# Fitting a minibinder to a fungal BTB domain protein

The surface this binder covers is a largely hydrophobic helix flanked by aromatic and charged side chains. It belongs to a BTB domain-containing protein from the Fusarium fujikuroi species complex. The binder has 67 residues and three helices.

Target sequence: MDFEPAVVKAMTLFLYCFDYESPADSSAMMFHAKVYQIADKYDIEALKRLAAMKYRTSIEAGWEMDSFPDAIALAYTITPSGDRGLRDIAVEITLKRLGKLMTQDTFCGMMRDNPEIAADIIRLTNRTCERVREYKCRTCTRVFLLGFPEFEEPYQLHYCPCCDTHHSSWRPEAGR

Starting binder: MKRFEDLSKEEFEEAKKEMLRVVRKIKEEGDEELLEIILEVLPEGAEEAKSNPERYEAFEELLKAIR

A model of the two together, with the target as the first chain:
Amino acid sequence: MDFEPAVVKAMTLFLYCFDYESPADSSAMMFHAKVYQIADKYDIEALKRLAAMKYRTSIEAGWEMDSFPDAIALAYTITPSGDRGLRDIAVEITLKRLGKLMTQDTFCGMMRDNPEIAADIIRLTNRTCERVREYKCRTCTRVFLLGFPEFEEPYQLHYCPCCDTHHSSWRPEAGR
Amino acid sequence: MKRFEDLSKEEFEEAKKEMLRVVRKIKEEGDEELLEIILEVLPEGAEEAKSNPERYEAFEELLKAIR
């Protein structure tokens, strides 16, 4: 049997109750990742989505906890390479906190042991940098750098971050 | 999220179908330990469903299907 009894119980209860709870005596991050795994094995799509949501909530709240590096590594251990359901969450939260996480010996050790995770973080950082453009406010003339997701236009930039003046459109400075 | 006794008839019947599908796949894989854990959980659900005879009968049906 590949799953802890508590994980099997969570799957069984979900099929009747559409919810589950992590045991009080275990890491919630680790538990939700394992529920994701069993849900994937038995093709229970609704449970996969719920487990991913609970995983996100738990690592957002607990990124400073001792179990956080293990929970990130587990997302890569239990999912096949084509399944980004936990991996994208893990990389996103890690990138948001990377400056502090890199000061922790346990986190750095996890990164050394799991180079695929480090590669994903670098890939995400590089994609963000490639879309960074220089903008100049027409009112206060200050220059700032902003990046937008690939299929978004800067029309969501409505106010200068420096002087708060409203502009209906923004164009990047002579970018290459 | 819904509690067990809060499920509609339609939701309960769908959950039963999914449980039977999962049990069939586990039996095909031959995982006896996993089946034993499911069998341990189902009576707990039946205890909570005692006030609903239809759901109690559904648990008996699932137990029979697992054997």

All structures and outcomes here are computed predictions, untested by experiment. Each trial mutates the current lead, meaning the best design so far, and is judged against it.

## Trial 1: F4L/I38A

Binder Phe4, in the N-terminal loop, rests against target Tyr16, while Ile38, in helix 2, grazes target Val8 and Thr12. The variant behaves as a compromised binder in the prediction and is set aside. It cannot be placed reliably on the target, so its contacts are unknown, and neither mutation can be blamed alone.

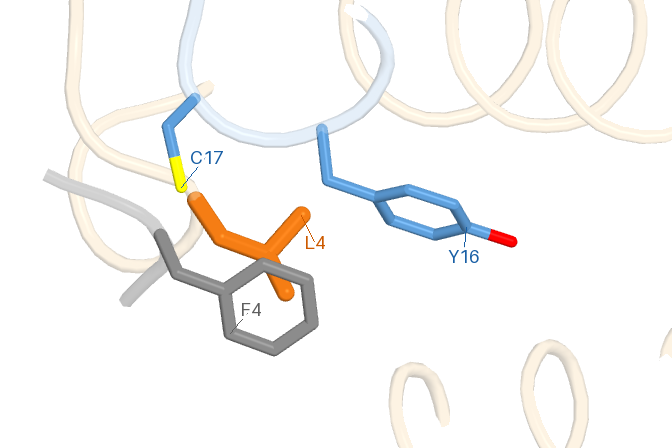
F4L near target Tyr16 and Cys17, with the variant overlaid on the earlier pose (old side chain gray, new orange, target residues blue). Each close-up shows one of several predicted models, with close polar atoms joined by dashes; the text goes by what most predictions agree on, which may be fewer bonds.

## Trial 2: M1S

The binder's first residue, Met1, lies against target Asp19. Predicted affinity roughly matches the current lead, which stays. Serine keeps the contact and adds a hydrogen bond to Asp19, probably worth little at a chain end where water competes.

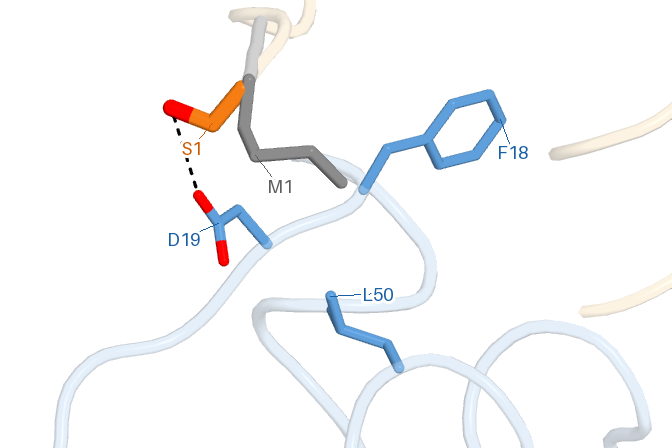
M1S with target Phe18, Asp19 and Leu50.

## Trial 3: L63I

Binder Leu63, in helix 3, has no persistent contact with the target. The variant is predicted to bind more tightly and becomes the current lead. Isoleucine has none either, so contacts do not explain the gain; altered packing within the binder is one possibility.

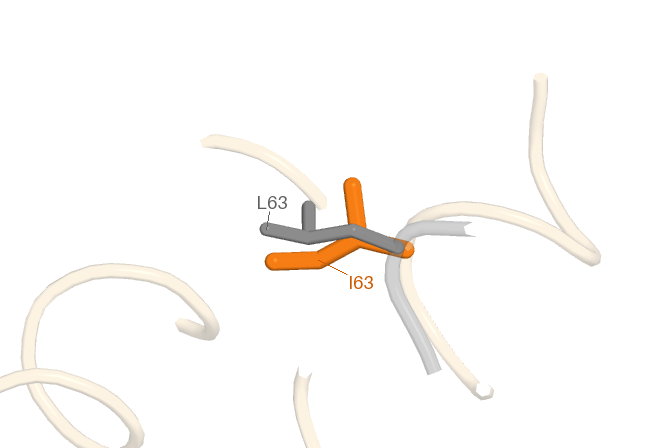
L63I, with no target residue near enough to draw.

## Trial 4: V41T

Binder Val41, in helix 2, sits against target Lys9 and Thr12. The variant is expected to bind on par with the current lead and is not kept. Threonine retains both contacts and touches target Leu13, while binder Met1 reaches target Cys17. Its valine-like shape probably makes the added hydroxyl tolerable.

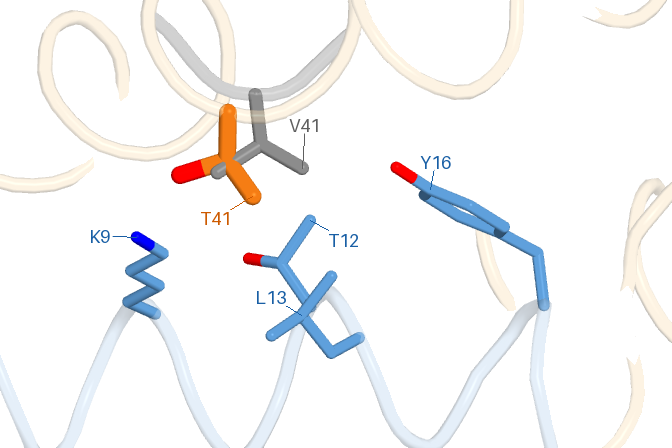
V41T with target Lys9, Thr12, Leu13 and Tyr16.

## Trial 5: D31E

Binder Asp31, in the loop after helix 1, touches target Met1. The variant about equals the current lead in modelled binding, so aspartate stays. Glutamate lies near the like-charged target Asp2. Binder Glu29 loses a hydrogen bond to target Tyr42, and binder Met1 gains contact with target Cys17. These changes may be minor or may cancel.

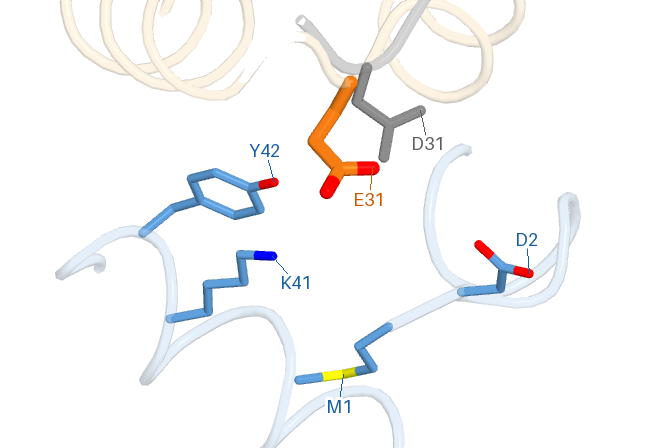
D31E with target Met1, Asp2, Lys41 and Tyr42.

## Trial 6: F12N

Binder Phe12, in helix 1, leans on target Tyr16. The variant shows poorer predicted binding and is dropped. Asparagine makes no lasting contact, and binder Phe4, Glu11 and Met19 lose target Tyr16, Phe18 and Thr12 respectively, although binder Arg55 reaches Tyr16. The phenyl ring likely supports a hydrophobic cluster that a small amide cannot maintain.

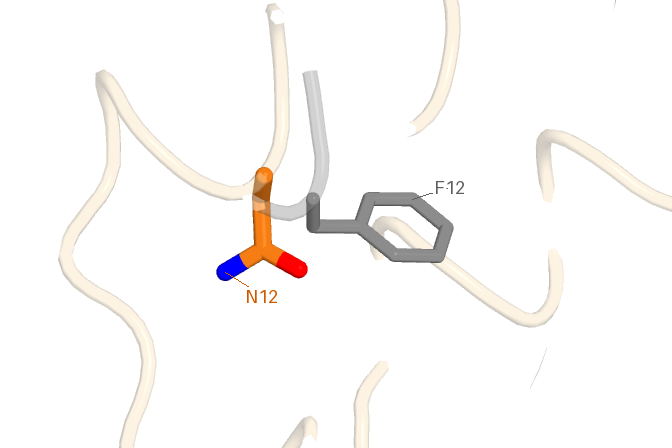
F12N, with the old binder overlaid on the new pose and no target residue near enough to draw.

## Trial 7: M19R

Binder Met19, in helix 1, spans target Thr12, Leu15 and Tyr16. The variant is modelled as a weaker binder and is discarded. Arginine touches Tyr16 and hydrogen-bonds to the Leu15 backbone, but binder Glu11 loses target Phe18 and binder Phe59 loses target Tyr16. A long, charged side chain probably fits poorly in this largely nonpolar patch.

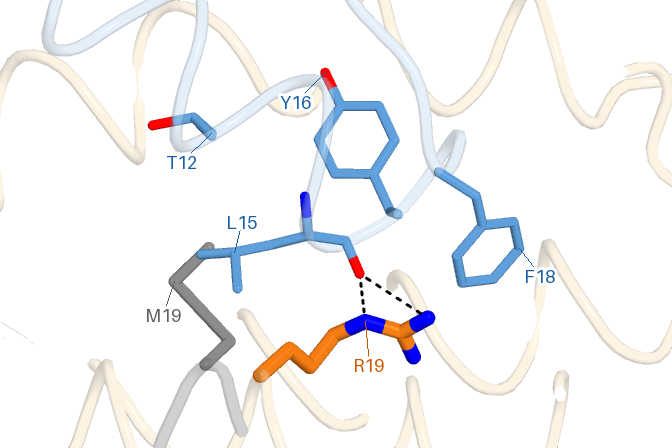
M19R with target Thr12, Leu15, Tyr16 and Phe18.

## Trial 8: L62D

Binder Leu62 reaches from helix 3 to target Tyr16. Computed affinity decreases relative to the current lead, so leucine stays. Aspartate gives up that contact, binder Glu11 loses target Phe18, and binder Glu29 loses its hydrogen bond to target Tyr42. A carboxylate is costly to bury and may also disturb the helical bundle.

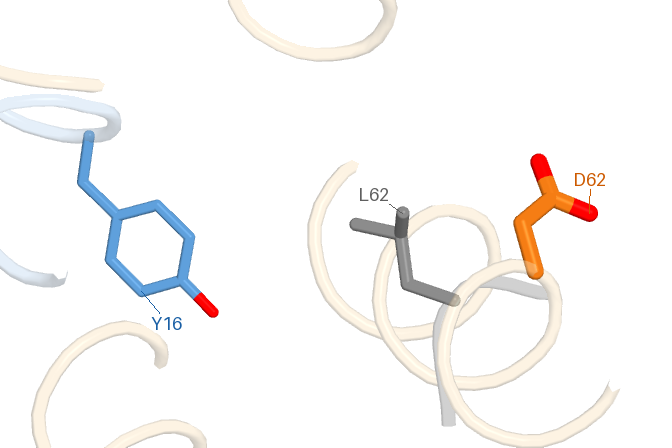
L62D with target Tyr16.

## Trial 9: L7K

Binder Leu7, in the N-terminal loop, touches target Tyr16 and Phe18. The variant is predicted to bind much like the current lead and is not adopted. Lysine keeps only Phe18, which binder Glu11 no longer touches. Its methylene groups may partly replace leucine while its charge stays in water.

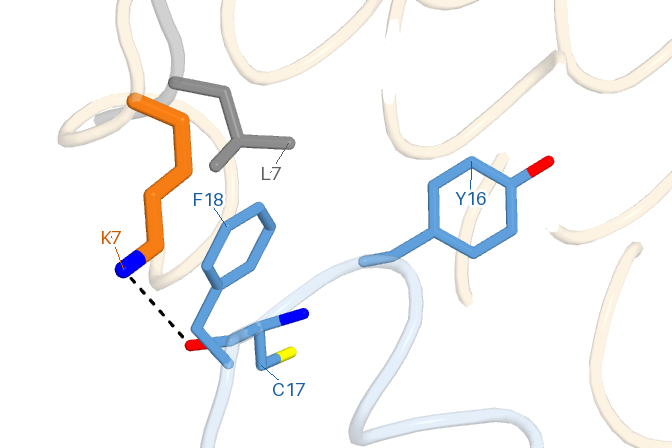
L7K with target Tyr16, Cys17 and Phe18.

## Trial 10: R3K/K16P

Binder Arg3, in the N-terminal loop, brushes target Tyr16 and Cys17; binder Lys16, in helix 1, skims the same tyrosine. The variant is expected to bind more weakly, and neither mutation is kept. Lys3 only grazes Cys17, and Pro16 makes no stable contact. Proline, lacking a backbone NH, plausibly disrupts the helix, though its effect is not isolated.

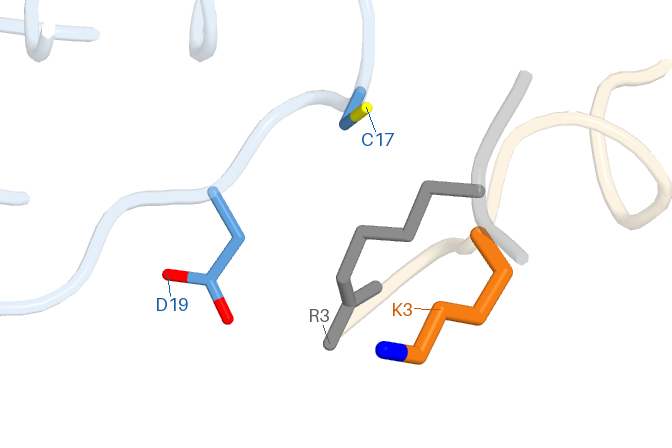
R3K with target Cys17 and Asp19.

## Trial 11: L34A

Binder Leu34, in helix 2, contacts target Met1, Val8 and Tyr42. The variant outperforms the current lead in the prediction, so L34A is carried forward with L63I. Alanine retains only target Met1, while binder Glu11 and Met19 lose target Phe18 and Thr12 respectively. These losses do not explain the gain; perhaps the smaller side chain relieves crowding.

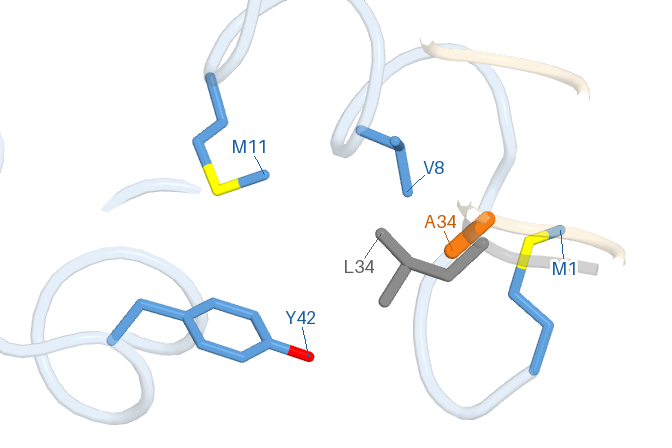
L34A with target Met1, Val8, Met11 and Tyr42.

## Trial 12: A15V

Binder Ala15, in helix 1, lightly touches target Leu15 and Phe18. The variant shows poorer computed binding and is set aside. Valine presses against Phe18, and binder Ile37 and Val41 gain target Met1 and Leu13 respectively, but the salt bridge from binder Glu40 to target Lys9 disappears. A branched side chain may shift the binder or weaken its helix.

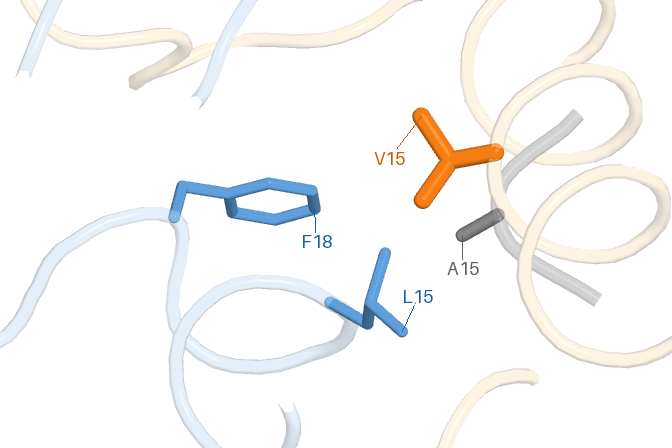
A15V with target Leu15 and Phe18.

## Trial 13: E33Q/V41F

In binder helix 2, Glu33 touches target Met1 and hydrogen-bonds to its backbone, while Val41 now contacts target Lys9, Thr12 and Tyr16. The variant behaves as a severely compromised binder in the prediction and is discarded.

Gln33 keeps the contact without the hydrogen bond, and Phe41 meets target Thr12 and Leu13. Binder Glu11 and Met19 regain target Phe18 and Thr12, but binder Glu29 loses its packing against target Tyr42, and binder Glu40 its salt bridge to target Lys9. Since threonine is tolerated at position 41, the ring may be too bulky, although E33Q could also contribute.

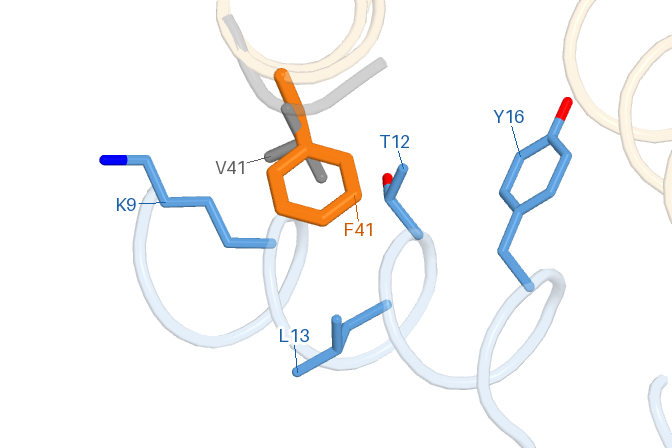
V41F with target Lys9, Thr12, Leu13 and Tyr16.

## Trial 14: F4E

Binder Phe4 still rests against target Tyr16. Predicted affinity falls, and the current lead stands. Glutamate only skims target Tyr16 and Cys17. Binder Val41 trades target Tyr16 for Leu13, binder Leu62 gains Tyr16, and binder Val22 and Glu29 lose packing against target Leu15 and Tyr42 respectively. This suggests that the ring's packing matters, consistent with trial 1.

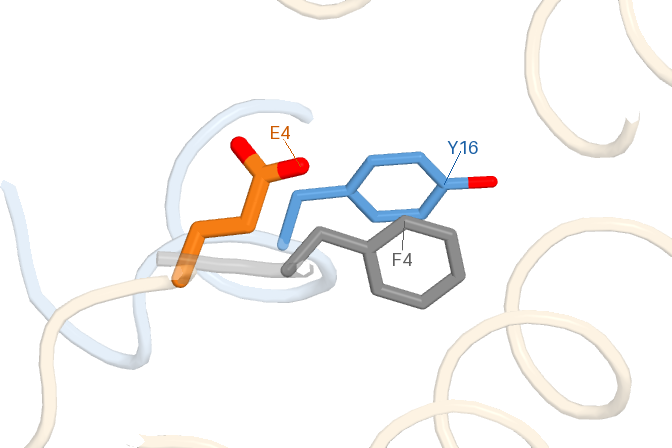
F4E with target Tyr16.

## Trial 15: M19T/K25R

In binder helix 1, Met19 contacts target Leu15 and Tyr16, while Lys25 lies along target Tyr42 and forms a salt bridge with target Asp43. The variant is predicted to bind more tightly and becomes the current lead.

Thr19 hydrogen-bonds to Tyr16, and Arg25 keeps lysine's contacts while adding a hydrogen bond to the backbone of target Lys41. Binder Lys2 gains a backbone-to-backbone hydrogen bond with target Cys17, and binder Phe4 reaches target Leu13. Binder Val22 loses target Leu15 and Ile44, and binder Glu40 its salt bridge to target Lys9. The new contacts may outweigh these losses, with threonine offering a hydrogen bond at position 19 without arginine's bulk or charge. Neither mutation can be credited alone.

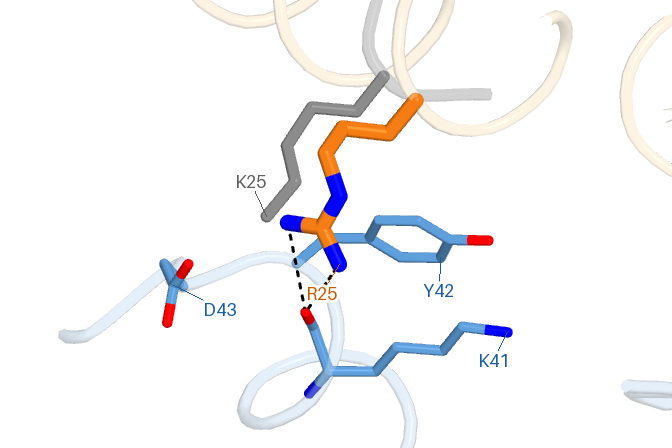
K25R with target Lys41, Tyr42 and Asp43.

## What the target asks of a binder

The best design carries M19T/K25R/L34A/L63I. It is predicted to bind far better than the starting design, and its interface is modelled with confidence.

Final binder: MKRFEDLSKEEFEEAKKETLRVVRRIKEEGDEEALEIILEVLPEGAEEAKSNPERYEAFEELIKAIR

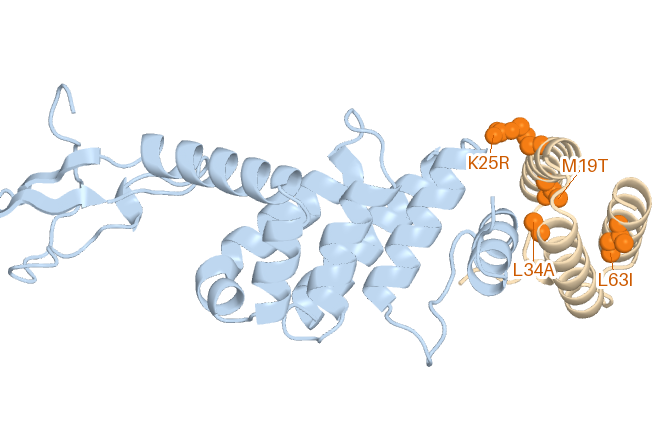
The final complex, with the target pale blue, the binder pale orange and the mutated side chains as orange spheres.

The predictions favor a hydrophobic cluster around target Tyr16, with phenylalanine at binder positions 4 and 12 and leucine at 62. At target Lys41, Tyr42 and Asp43, the favored design combines nonpolar packing from binder Val22 and Ile26 with hydrogen bonds and salt bridges from Arg21, Arg25 and Glu29. Elsewhere, compact side chains appear to suit the binder: alanine at 15 and 34, valine or threonine at 41, and threonine at 19 when paired with Arg25. Isoleucine is preferred at 63 despite making no lasting contact, while positions 1, 7 and 31 tolerate the mutations tried.

The predictions disfavor acidic or small polar replacements in the hydrophobic cluster, arginine at 19 and valine at 15. Proline within helix 1 and an aromatic ring at 41 also look risky, though each is tested only alongside another mutation.